The target is a bacterial protein with a metallo-beta-lactamase domain, and the binder is a 64-residue miniprotein.

Target sequence: MMAMVNDNTVFIDRLTLGPYETNAYIVVCLKTNESLVVDAPAKASDIITSLCGTKPKYILLTHDHYDHTGVLVSLRSRLKVPLAAHLLDSTMIKTPPEISLKDGDSLLLGHLEIQVLHTPGHTPGSLCFRIGQYLFAGDTIFPGGPGRTETPEDFQQILKSITEKIFQLPDDTIIFPGHGDSTSVKKAKEEYALFVSRPHDSVIYGDVTWLSY

Starting binder: MRAFYYYGYRPALARAMNKAIKKYGGEEIRSYEDVEALSPEEREELRRRIDERMRQDPDAFDDD

The site of interest is built mostly from target loops, with a few helical residues, and mixes aromatic and charged side chains. All structures and binding effects here, however believable, come from computation and have not been measured. Each variant is made from and compared with the best so far, called the working design. Mutated positions always belong to the binder.

Q: The starting binder has no reliably modelled position on the target, so its loop residue Y9 has no known partners. Is Y to L at position 9 predicted to outperform it?

A: No, predicted performance is on par. The variant cannot be placed either, so the starting binder stays as the working design.

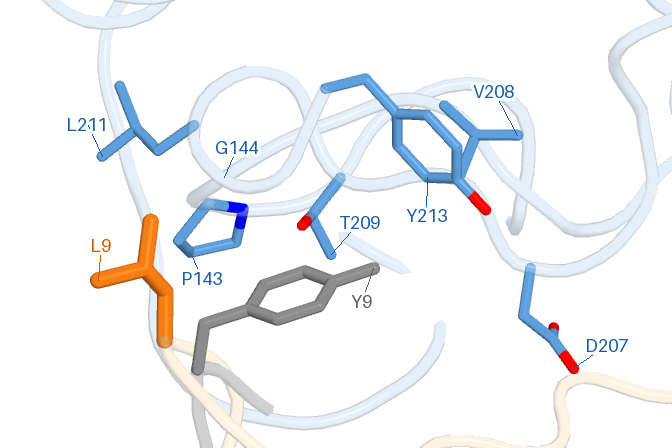
Y to L at position 9 with target G144, T209 and Y213, showing the old side chain in gray, the new in orange and target residues in blue. Dashes in these pictures mark polar contacts in a single prediction; the discussion ignores those that don't recur across predictions.

Q: A20, in the first helix, also lacks known partners. Would A to N at position 20 be expected to raise or lower binding?

A: Neither, most likely. The binding mode remains undefined, and the mutation is set aside.

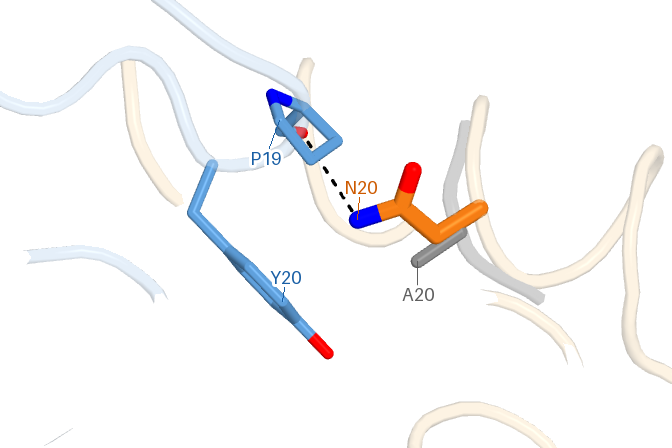
A to N at position 20, with target P19 and Y20.

Q: Do A to N at position 20, P to N at 40, R to L at 55 and D to E at 62, all without known partners, together give better predicted affinity?

A: Yes, far better, and this becomes the working design. A defined complex appears: N20 hydrogen-bonds to the backbone of target P19, and N40 to that of target Y205. L55 rests against target Y66, and E62 forms a salt bridge with target K43. N20 was not enough alone, and no single mutation can take the credit.

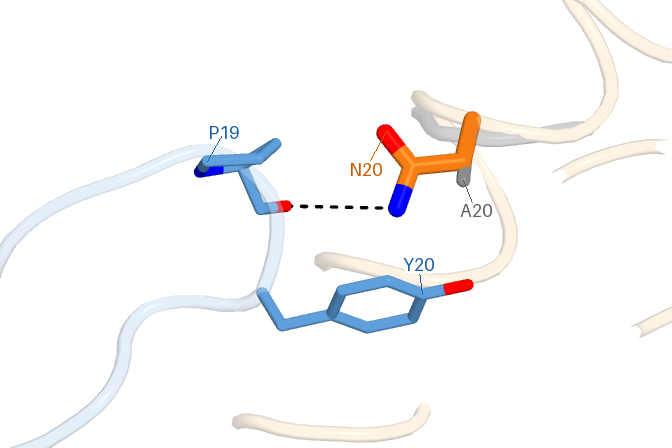
A to N at position 20, with target P19 and Y20.

Q: Binder E44 pairs with target R148, close to the like-charged target E150, while binder E62 pairs with target K43. Do E to N at position 44 and E to K at 62 make the modelled binder stickier?

A: No, less sticky. N44 hydrogen-bonds to target E150, but both salt bridges go, and the binder's tail loses its hold on target S45, V71 and S74. Placing lysine beside lysine probably contributes.

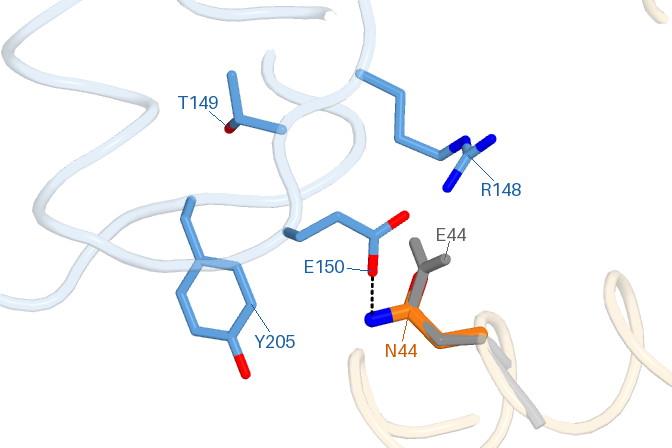
E to N at position 44, with target R148 and E150.

Q: Binder Y9 lies against target T209, L211 and Y213, and binder M54 against target P19, Y20 and Y66. With Y to L at position 9 and M to W at 54, is predicted binding better or worse?

A: Much worse, with no dependable complex. Tryptophan may be too bulky for the methionine's niche, but the tyrosine could matter too, since its earlier test had no defined interface to disturb.

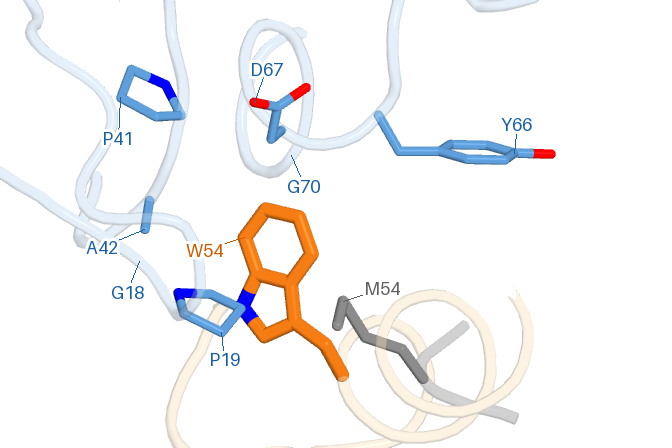
M to W at position 54, with target P19 and Y66.

Q: Binder A12 grazes target E21 and G180, and binder E41 grazes target Y205. Binder R47 pairs with target D207 beside target R148, and binder L55 meets target Y66. Should A to L at position 12, E to D at 41, R to E at 47 and L to M at 55 outperform the working design?

A: No, the variant is predicted to underperform badly and cannot be placed. Reversing the charge that faces target D207 is one plausible cause among several.

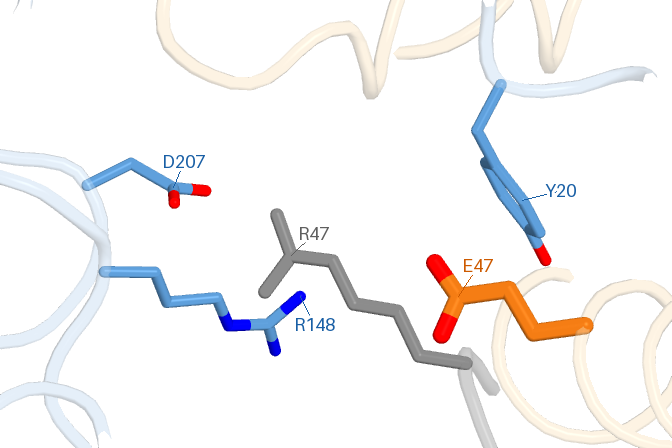
R to E at position 47, with target R148 and D207.

Q: Binder D51, in the third helix, hydrogen-bonds to target Y20 and Y66 and leans on the latter. Would D to Q at position 51 be expected to raise or lower binding?

A: Raise it, most likely, making this the working design. Q51 stays against target Y66 but gives up the hydrogen bonds, so the contacts do not explain the gain. Perhaps a neutral amide is easier than a charge to bury among aromatic rings.

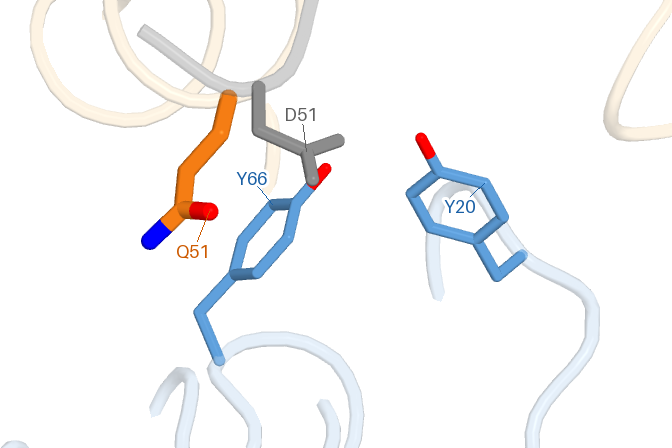
D to Q at position 51, with target Y20 and Y66.

Q: Binder R2 brushes target Y205, and binder R10 contacts target F142 and hydrogen-bonds to the backbone of target G145 and P146. Binder M54 sits among target P19, Y20 and Y66, while binder D63 holds target V71 and S74. Do R to L at positions 2 and 10, M to A at 54 and D to V at 63 improve predicted affinity?

A: No, it is far poorer, and the binding mode dissolves. Shrinking M54 may leave a cavity, and valine cannot replace the hydrogen bond of D63, but the effects cannot be separated.

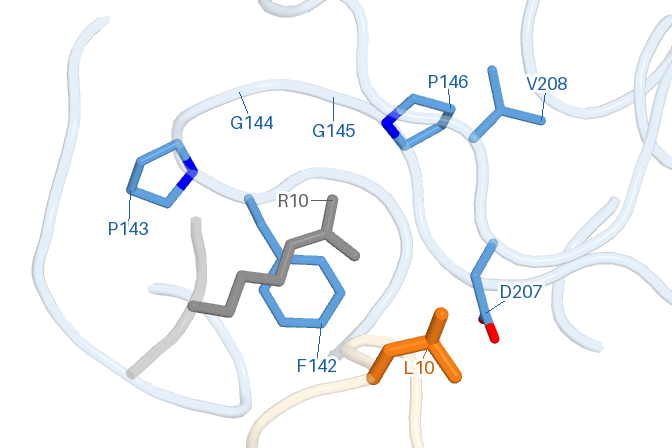
R to L at position 10, overlaid on the earlier design's pose, with target F142, G145 and P146.

Q: Binder R47 and E62 form salt bridges with target D207 and K43, respectively. Do R to S at position 47 and E to A at 62 make the modelled binder stickier?

A: No, far less sticky. Neither new residue keeps a lasting contact. Binder R10 takes over target D207, and binder D63 leaves target V71 and S74 for K43. The original charge pairs seem to help hold the binder in register.

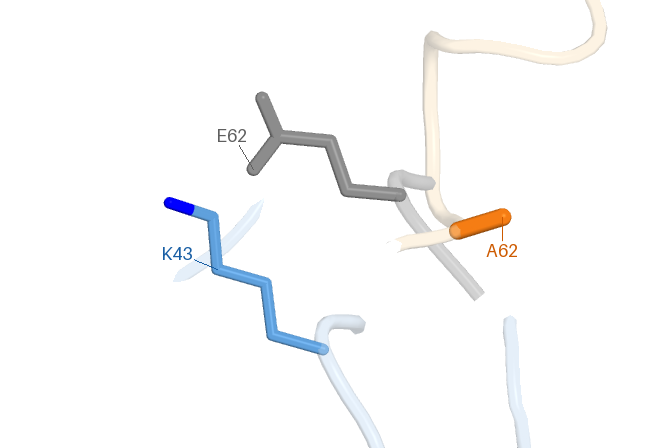
E to A at position 62, with target K43.

Q: Binder N20 bonds to the backbone of target P19 and touches target Y20, and binder E44 pairs with target R148. Is predicted binding better or worse with N to D at position 20 and E to I at 44?

A: Much worse, with no trustworthy placement. Aspartate cannot donate a hydrogen bond as asparagine does, and isoleucine cannot form a salt bridge. Either loss could be responsible.

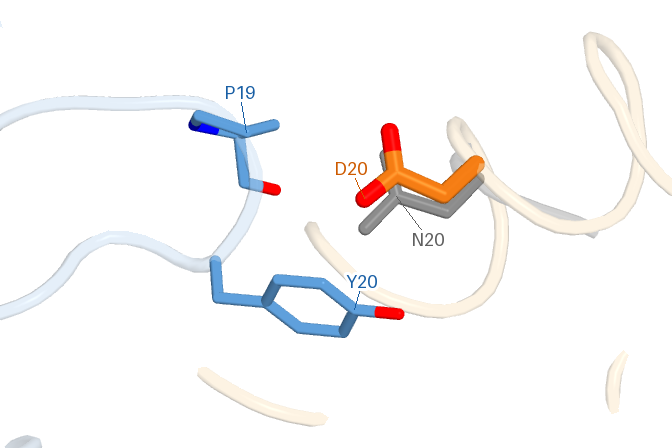
N to D at position 20, overlaid on the earlier design's pose, with target P19 and Y20.

Q: Binder M54 nestles against target P19, Y20 and Y66, while binder A60 just reaches target P19. Are M to I at position 54 and A to F at 60 predicted to outperform the working design?

A: No, they fall far short. I54 keeps the same partners and F60 presses on target P19, but binder N20 slips off target Y20, and binder F61 off target A42. Branching or added bulk may displace these neighbours.

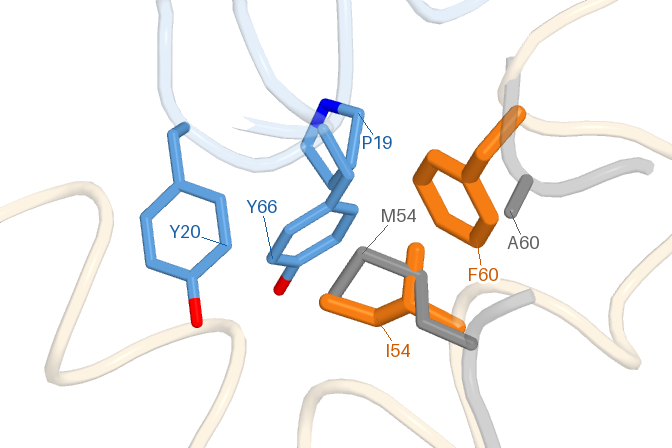
M to I at position 54 and A to F at 60, with target P19, Y20 and Y66.

Q: Binder R2 skims target Y205, and binder Q51 rests on target Y66. Would R to D at position 2 and Q to L at 51 be expected to raise or lower binding?

A: Lower it sharply, most likely. L51 still meets target Y66, but binder F61 no longer does. D2 also brings a negative charge near target D207, so either repulsion or disturbed packing might explain the drop.

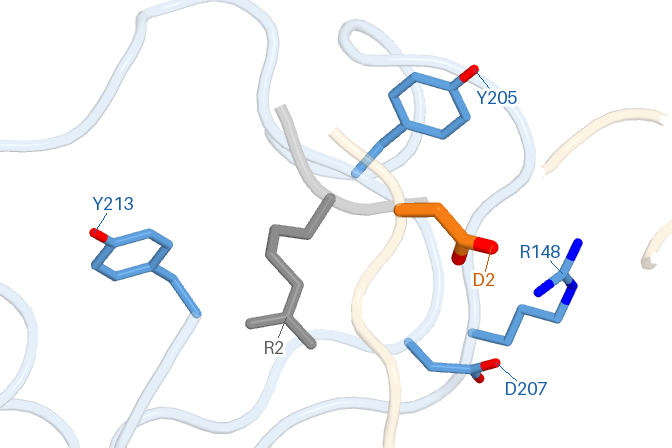
R to D at position 2, with target Y205 and D207.

Q: Binder F61 fits among target P19, A42, Y66 and G70, with a backbone hydrogen bond to target K43. Does F to W at position 61 give better predicted affinity?

A: No, poorer. W61 keeps the backbone bond but trades target A42 for D67, and binder R15 loses its salt bridge to target E21. The larger ring probably fits less well and nudges the binder aside.

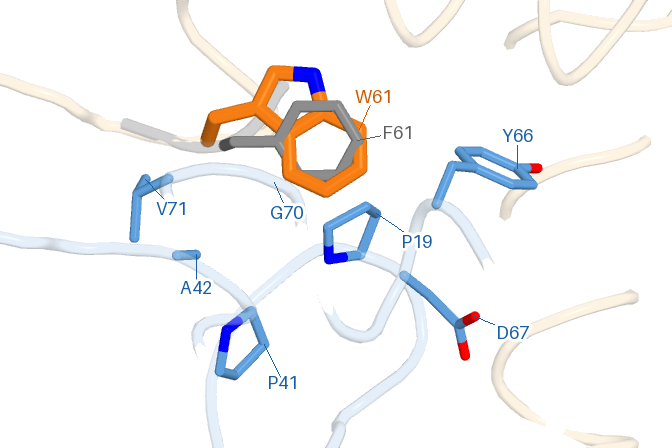
F to W at position 61, with target P19, A42, Y66, D67 and G70.

Q: Binder A3 touches target Y205, binder A16 and N20 meet target Y20, and N20 also bonds to target P19. Binder F61 fills its pocket beside target Y66. Do A to E at position 3, A to M at 16, N to I at 20 and F to M at 61 make the modelled binder stickier?

A: No, far less sticky, and no convincing complex forms. Losing the amide, losing the ring or crowding target Y20 could each contribute.

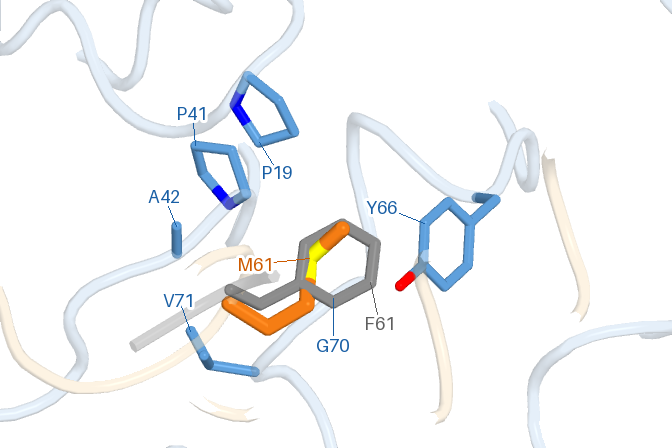
F to M at position 61, with target P19, A42, Y66 and G70.

Q: Binder A3 lies on target Y205, while binder D63 touches target V71 and hydrogen-bonds to target S74. Is predicted binding better or worse with A to S at position 3 and D to A at 63?

A: Worse. S3 only grazes target D207, and A63 has no persistent partner. The tail likely loses an anchor, though position 3 may share the blame.

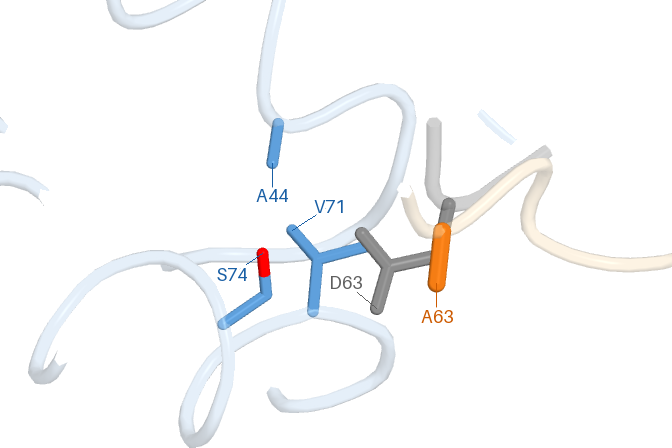
D to A at position 63, with target V71 and S74.

Q: Binder M1 contacts target V203 and Y205, and binder Y5 brushes target D207. Binder L55 covers target Y66 and M92, and binder E62 pairs with target K43. Should M to F at position 1, Y to I at 5, L to R at 55 and E to S at 62 outperform the working design?

A: No, predicted performance is far lower, and the placement becomes uncertain. A charge on a greasy patch and a missing salt bridge are reasonable suspects.

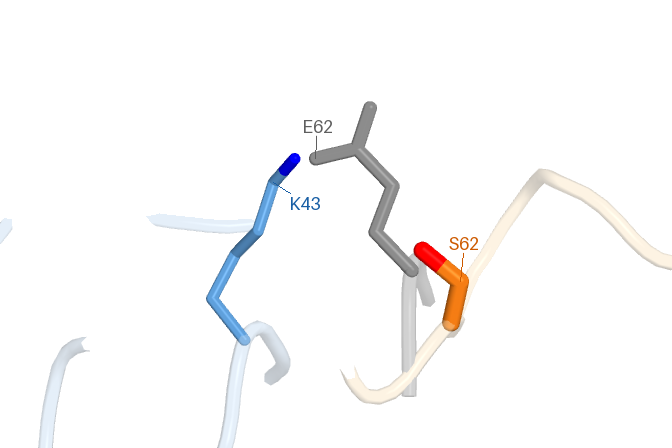
E to S at position 62, with target K43.

Q: Binder R10 lies on target F142 and bonds to the backbone of target G145 and P146, while V35, in the binder's second helix, has no regular partner. Would R to L at position 10 and V to F at 35 be expected to raise or lower binding?

A: Raise it, most likely, and both are kept. L10 stays on target F142 without the hydrogen bonds, and F35 grazes target D207. Binder Y9 gains target G144 and binder L13 gains target Y20, while binder M1 releases target Y205. The binder may be settling into closer hydrophobic contact, though neither mutation is tested alone. L10 also appeared in an earlier losing variant, which shows how companions can obscure a mutation's effect.

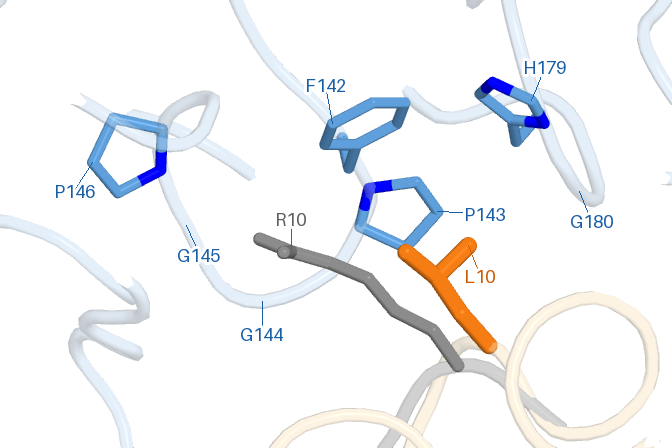
R to L at position 10, with target F142, G145 and P146.

That variant is the best overall, with a confidently modelled interface and far better predicted binding than the start. It carries L10, N20, F35, N40, Q51, L55 and E62.

Final binder: MRAFYYYGYLPALARAMNKNIKKYGGEEIRSYEDFEALSNEEREELRRRIQERMLQDPDAFEDD

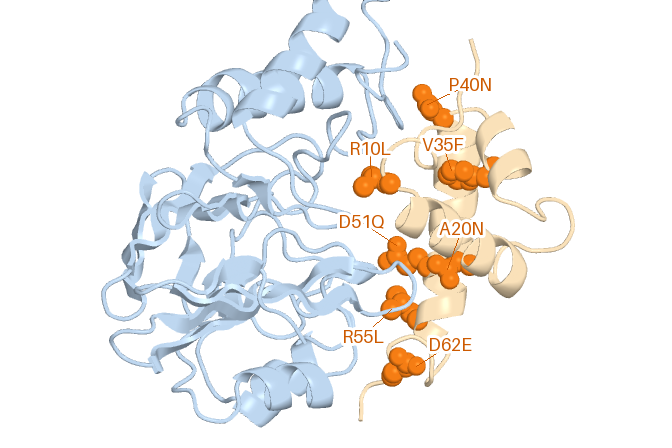
The final complex, with the target pale blue, the binder pale orange and side chains that differ from the start as orange spheres.

The predictions favor closely fitted hydrophobic side chains around target P19, Y20 and Y66, supplied by binder L13, M54, L55 and F61, with leucine at position 10 against target F142. They also favor neutral amides: glutamine at 51 beside target Y66, and asparagines at 20 and 40 to bond with the target backbone. Around this core, they favor binder E44 facing target R148, binder R47 facing target D207, binder E62 facing target K43, and binder D63 bonding to target S74.

The changes to avoid, by these predictions, are tryptophan at 61 and, less certainly because they came in combinations, replacing M54 or N20 and removing or reversing the paired charges.